Designing a nanobody against alpha-1,2-fucosyltransferase

A helical glutamate, set among tyrosines and aliphatic side chains, marks this site on the alpha-1,2-fucosyltransferase of Chryseobacterium manosquense. All structures and outcomes here are computed predictions, plausible but untested.

Target sequence: MTQNKTVINIRRGDFYKENSCTPSSFDQVSYIKKVKNIYPELFYYPIEIVSDDIDWCINNFQFLDSVCFREKSSPVEDFIAICTAKNLIISNSTFSYWGGYVCKYLSKENIIIAPNFGSTLYHNHIAVQLHPEWSIVDVINK

Starting nanobody, numbered sequentially: QVQLQESGGGLVQAGGSLRLSCAASGNVSMNFHKGWYRQAPGKEREFVAAIHKFQNVVYADSVKGRFTISRDNAKNTVYLQMNSLKPEDTAVYYCASTLLNYWGQGTQVTVSS

Here is the predicted structure of the unmutated complex.
């Protein structure tokens, strides 16, 4: 029915500040562009970005129209925003995965998009904690 | 070789109904995400409806409650049931698989007032 709000969760913390010598990250801008190309219907109205690094998101996601950045929010408020999203695009962090699990549990109609990239520490860049009902976007193979 | 083929367009009076079909073949039949888009003369192509994996659906606000998208996996066909049609719905309707960047040729829908 009314299904307009898309939440994009960008987690940069440990993946982009520590262990910089390991390829534990992927190009998040390219990922979002790819999701937009495949699922353009999720990018019409409204889009909210939830992130632990809002400044980076502002500087790097200017190609998105009508975006609201969730500023001055606690981790709990961020998690609630993720869990209650109708359309959810997540990162490959544990925080994001739990948000996705709860979001799908709350309604089967919720759409969750996730990348196939996993942490190098655990699974050789292959994400293994993805819910079978999420839509997976390939960010490893072009 | 034909990858997406629309059918079911035509001329209909306001308040009427039409059912569009989009038959998929080849690699496109294996892609479960498909959408309907439309383009009126002099306007940009706009989103109408999409069907995702596991039957999740998204509609443009302008068609909610009037249009229904569905899929028959056995026939590799996606449908758009259009009810309560308005003259503003007049457009060429396209079926698309955006993952593979495949678009149908389009089918004309004309709604007379």
């Amino acid at each position: 029915m009314t299904q307009n709000k898309t939440v994009i969760n960008i987690r940069r913390g440990d993946f982009y500040k520590e262990n910089s010598c390991t390829p534990s990250s992927f190009d998040q801008v390219s990922y979002i562009k790819k999701v937009k190309n495949i699922y353009p219907e999720l990018f019409y109205y409204p889009i909210e970005i939830v992130s632990d690094d809002i400044d980076w998101c502002i500087n790097n996601f200017q190609f998105l129209d009508s975006v609201c950045f969730r500023e001055k929010s606690s981790p709990v408020e961020d998690f609630i925003a993720i869990c209650t999203a109708k359309n959810l695009i997540i990162s490959n962090s544990t925080f994001s995965y739990w948000g996705g699990y709860v979001c799908k549990y709350l309604s089967k109609e919720n759409i969750i998009i996730a990348p196939n990239f996993g942490s190098t520490l655990y699974h050789n860049h292959i994400a293994v904690q993805l819910h079978p009902e999420w839509s997976i976007v390939d960010v490893i193979n072009k | 070789q034909v990858q997406l083929q629309e059918s079911g367009g035509g001329l209909v009076q306001a308040g009427g109904s039409l059912r569009l079909s989009c038959a998929a073949s080849g690699n496109v039949s294996m892609n479960f995400h498909k959408g309907w888009y439309r383009q009126a003369p002099g306007k940009e192509r706009e989103f109408v409806a999409a069907i995702h994996k596991f039957q999740n659906v998204v509609y443009a606000d302008s068609v909610k409650g009037r249009f229904t998208i569905s899929r028959d996996n056995a026939k590799n066909t996606v449908y758009l049931q259009m009810n309560s049609l308005k003259p503003e719905d007049t457009a060429v309707y396209y079926c698309a698989s955006t993952l593979l960047n495949y678009w149908g040729q389009g089918t004309q829908v004309t709604v007379s007032s």

Initially, binder His33 in CDR1 and His52 in CDR2 hydrogen-bond to that glutamate, target Glu41, while CDR3 rests against target Ile38. Each mutant is made from the incumbent, the best design so far, and its edits carry forward only if it takes that place.

Problem: Would H33R, H52W, N56R and L99S together disrupt binding?

Solution: No, they greatly enhance predicted binding, and this mutant becomes the incumbent. Binder Arg33 forms a salt bridge with target Glu41 and hydrogen-bonds to the Ile38 backbone. The larger Trp52 keeps histidine's bond to target Glu41 while covering more surface. In CDR2, Arg56 bonds to target Tyr45, Asn87 and the backbones of Lys86 and Glu109, despite the lysine's like charge. Ser99 lets go of target Ile38. The pose also shifts, and no single edit can take the credit.

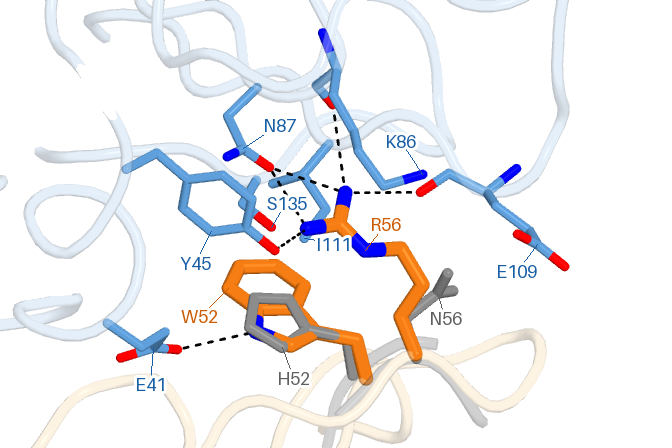
N56R and H52W near target Glu41, Tyr45 and Asn87, with the old binder overlaid on the new pose, old side chains gray, new ones orange and target residues blue. In every panel, a dashed line is a polar contact in that particular model; only those that persist from model to model count as bonds in the text.

Problem: Should the V58S, L100I mutant be considered a downgrade from the incumbent?

Solution: No, it is predicted to be a lateral move, and the incumbent stays. Ser58 in CDR2 meets target Glu41 as valine does. Ile100 in CDR3 loses leucine's contact with target Ile38, while binder Phe32 gains one with target Pro132.

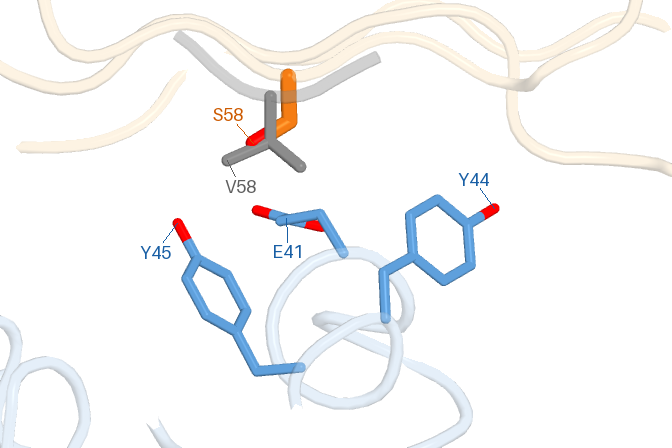
V58S beside target Glu41, Tyr44 and Tyr45.

Problem: Pick the word for binding with R33S and R56G: stronger or weaker?

Solution: Much weaker, by prediction. The mutant cannot be placed reliably on the target. Serine and glycine lack arginine's reach and charge, so the salt bridge to target Glu41 and the bonds around Asn87 probably go.

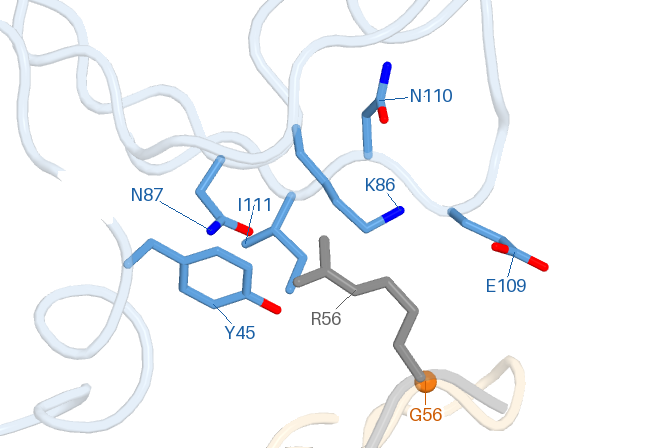
R56G overlaid on the earlier pose, near target Tyr45, Asn87 and Glu109.

Problem: Would W52Y, F54N, R56Q and T98N disrupt binding?

Solution: Yes, predicted binding is badly disrupted, and no dependable pose emerges. In the incumbent, Trp52 and Thr98 touch target Tyr39, and Phe54 lies against target Lys108 and Glu133. Smaller CDR2 side chains may cover too little surface, though the edits cannot be separated.

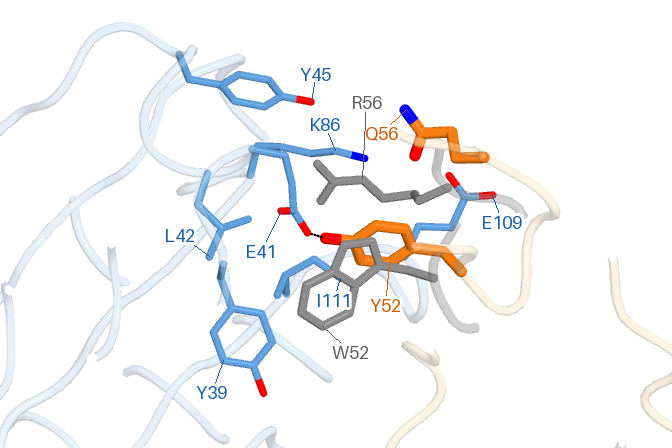
W52Y and R56Q among target Tyr39, Glu41, Tyr45 and Ile111.

Problem: Does R33L with L100F count as a downgrade?

Solution: Yes, a steep predicted downgrade, with the placement uncertain. Leu33 cannot reproduce arginine's salt bridge to target Glu41, a likely cause. Whether Phe100 fits where leucine meets target Ile38 is unresolved.

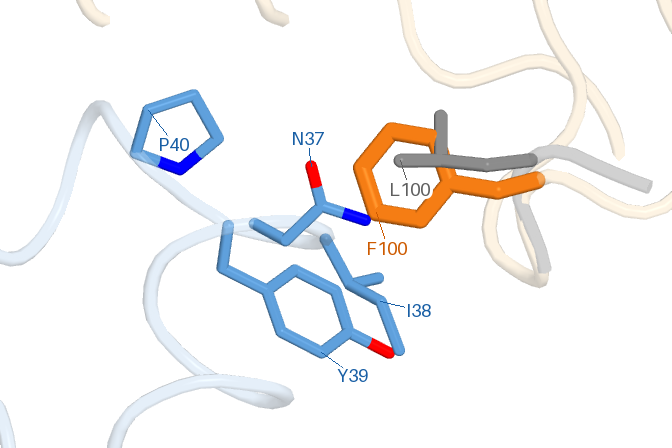
L100F overlaid on the earlier pose, near target Asn37, Ile38 and Tyr39.

Problem: Is binding stronger or weaker with R56S and V58E?

Solution: Far weaker in the prediction, which settles on no clear pose. Ser56 is probably too short for arginine's hydrogen bonds, and Glu58 would put a negative charge where valine touches target Glu41, inviting repulsion.

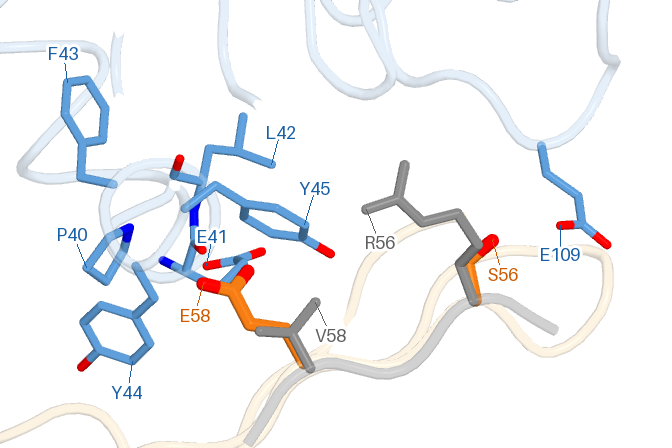
R56S and V58E overlaid on the earlier pose, near target Glu41, Tyr45 and Glu109.

Problem: Would V28T, F54S, T98N and L100H disrupt binding?

Solution: Yes, modelled binding suffers severely, and the pose is unreliable. Val28 in CDR1 has no lasting contact to lose, but the other positions touch target Lys108, Glu133, Tyr39 and Ile38. Making them all more polar may remove too much hydrophobic contact, even with Arg33 and Arg56 retained.

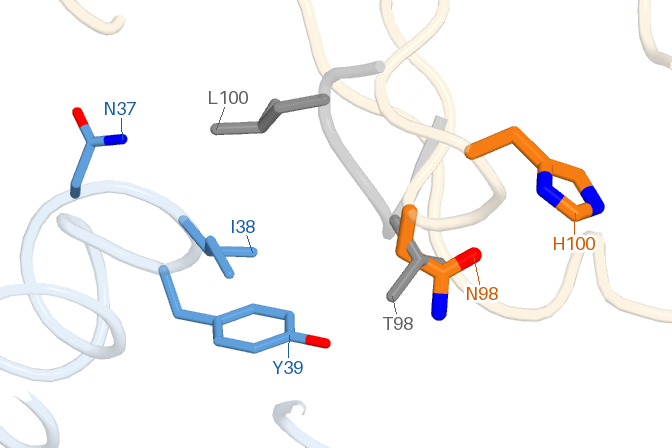
T98N and L100H overlaid on the earlier pose, beside target Asn37, Ile38 and Tyr39.

Problem: We would like to know whether R33T with A50R is a downgrade.

Solution: Yes, a large predicted one. Thr33 only grazes the target, while Arg50 in CDR2, replacing an alanine beside target Glu41, takes over the salt bridge and the bond to the Ile38 backbone. However, Trp52 loses its bond to target Glu41, and Leu100 leaves target Ile38. Where the charge comes from appears to matter.

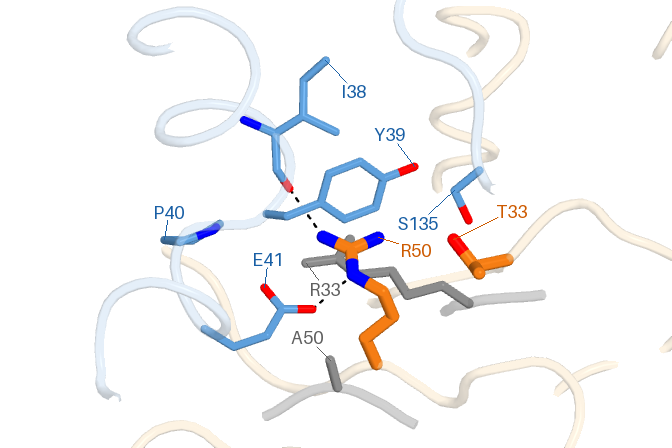
A50R and R33T around target Ile38, Tyr39 and Glu41.

Problem: Which describes binding with W52F, K53N, R56K and Y59G: stronger or weaker?

Solution: Much weaker as computed, with no trustworthy pose. Binder Lys53 and Tyr59 only brush the target, so suspicion falls on the other edits. Phe52 cannot donate a hydrogen bond to target Glu41, and Lys56 keeps arginine's charge without its branched array of donors.

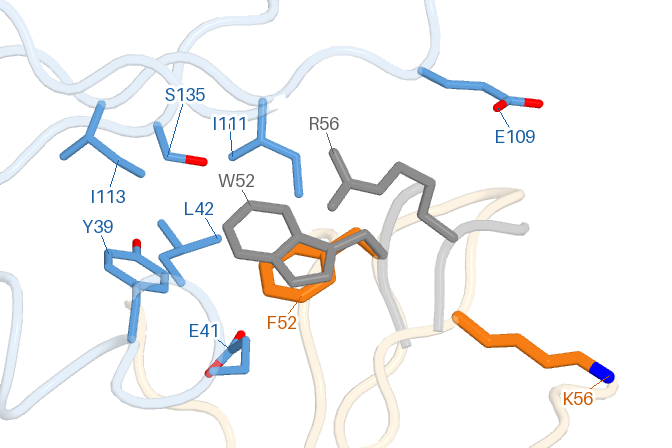
W52F and R56K overlaid on the earlier pose, near target Glu41, Glu109 and Ile111.

Problem: Would W52F and T98N disrupt binding?

Solution: Yes, expected binding drops sharply, and the placement is doubtful. Phenylalanine lacks tryptophan's ring NH for target Glu41 and offers less surface to Tyr39 and Ile111. Still, Asn98 replaces a threonine touching target Tyr39 and may share the blame.

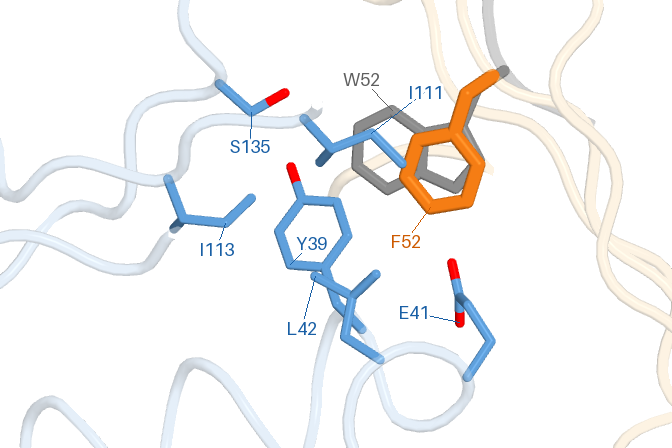
W52F among target Tyr39, Glu41, Ile111 and Ser135.

Problem: Is the F32N, Q55G mutant a downgrade?

Solution: No, it is a predicted upgrade and becomes the incumbent. Where Phe32 in CDR1 simply leans on target Glu133, Asn32 hydrogen-bonds to target Ser135 and the backbones of Glu133 and Trp134. An amide plausibly suits this accessible loop backbone. Position 55 has no steady contact before or after, though glycine could help CDR2 turn.

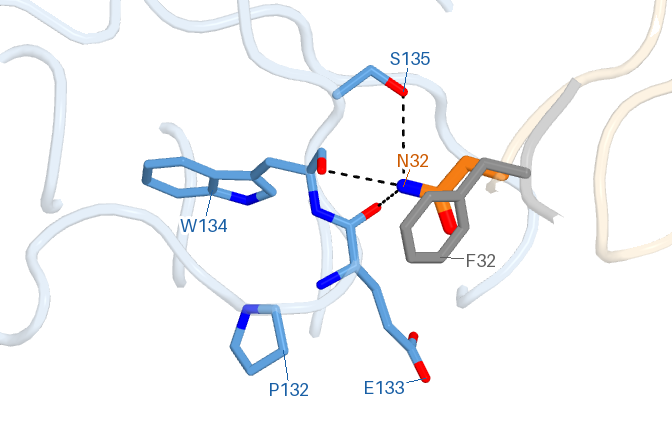
F32N beside target Glu133, Trp134 and Ser135.

Problem: Do V58A and L100N make binding stronger or weaker?

Solution: Stronger, by prediction, and both edits join the incumbent. The smaller Ala58 still touches target Glu41, though binder Ala50 no longer does. Leu100, by now against target Asn37, gives way to an asparagine against target Ile38. These modest changes do not explain the gain.

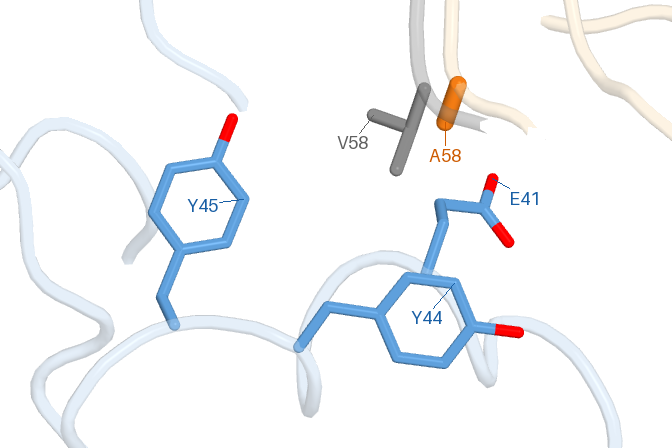
V58A beside target Glu41, Tyr44 and Tyr45.

Problem: Would N32L and F54I disrupt binding?

Solution: No, predicted binding looks undisturbed, and the incumbent stays. Leu32 gives up the backbone bonds but still touches target Glu133. Ile54 keeps target Glu109 and trades Lys108 and Glu133 for Ile111. Nonpolar contact seems able to serve here, so the bonds from Asn32 look dispensable.

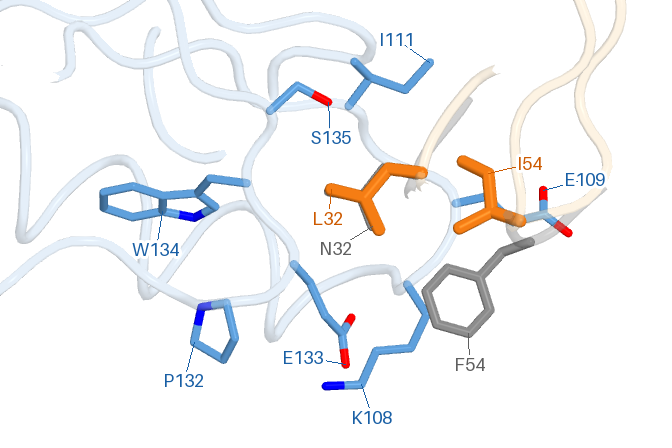
F54I and N32L near target Glu109, Ile111 and Glu133.

Problem: Should R33Y with N100H be considered a downgrade?

Solution: Yes, a major one as modelled. His100 maintains contact with target Ile38. Tyr33 hydrogen-bonds to target Glu41 but supplies neither the salt bridge nor the bond to the Ile38 backbone. Binder Trp52 and Arg56 also lose their bonds to target Glu41 and Tyr45, respectively. A neutral donor seems a poor substitute for Arg33.

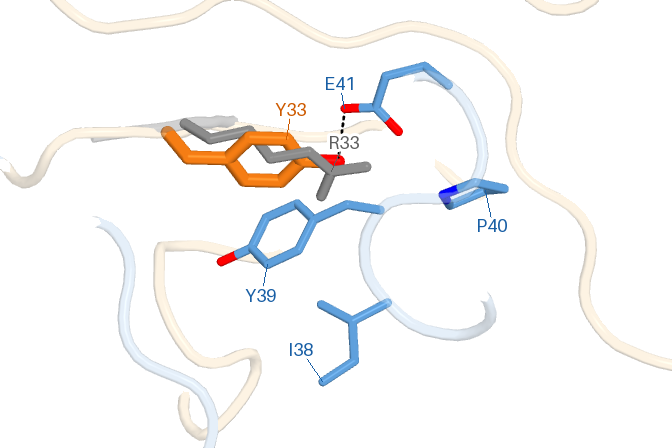
R33Y beside target Ile38, Tyr39 and Glu41.

Problem: Pick the word for binding with R56M and Y59V: stronger or weaker?

Solution: Weaker, by prediction. Val59 skims target Tyr44 just as tyrosine does. Met56 nestles against target Glu41, Tyr45 and Ile111 but makes none of arginine's hydrogen bonds, suggesting that a long nonpolar chain does only part of the job.

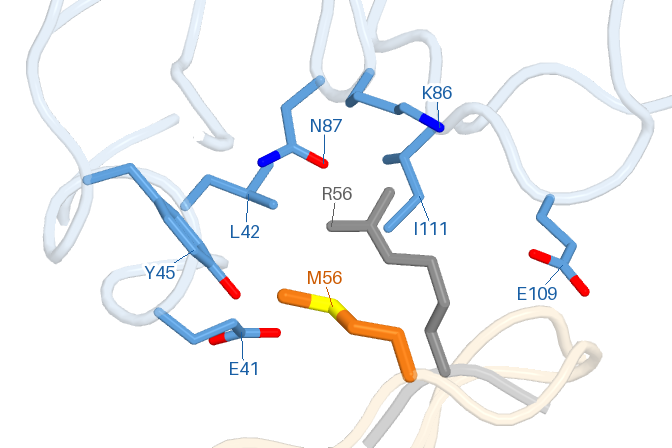
R56M among target Glu41, Tyr45, Asn87 and Ile111.

The best design overall carries F32N, H33R, H52W, Q55G, N56R, V58A, L99S and L100N. It is predicted to bind far better than the start, through a confidently modelled interface.

Final sequence: QVQLQESGGGLVQAGGSLRLSCAASGNVSMNNRKGWYRQAPGKEREFVAAIWKFGRVAYADSVKGRFTISRDNAKNTVYLQMNSLKPEDTAVYYCASTSNNYWGQGTQVTVSS

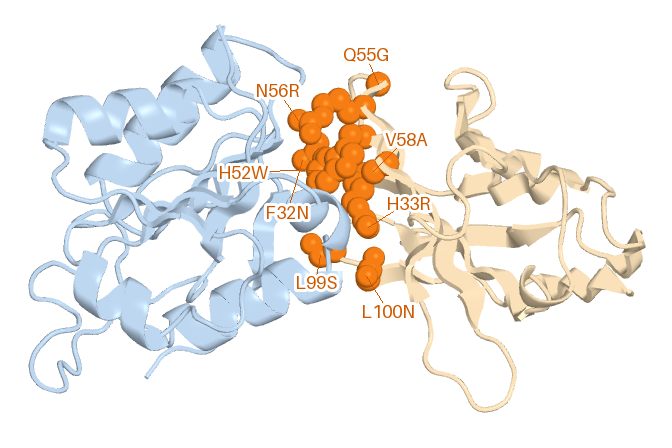
The whole final complex, with the target pale blue, the binder pale orange and side chains that differ from the start as orange spheres.

The predictions favor a binder built around three residues, although none is ever edited alone. Arg33 supplies a positive charge for target Glu41 and a donor for the Ile38 backbone. Trp52 provides a broad ring against target Tyr39 and Ile111, plus another donor for Glu41. Arg56 has the length and donors to reach target Tyr45, Asn87 and the nearby loop backbones. From the framework, Phe47 covers target Pro40, Glu41 and Tyr44, and binder Tyr37 bonds to the target's Ile38 backbone.

Around this core, the predictions allow the binder more choice: asparagine or leucine at 32, a sizeable hydrophobic residue at 54, and a small neutral one at 58, with Ala58 and Asn100 the favored pairing. They disfavor replacing or relocating Arg33, replacing Arg56, shrinking Trp52, making position 54 small and polar, or putting an acid beside target Glu41. T98N also appears only in mutants predicted to bind far more weakly, though its own share is unknown.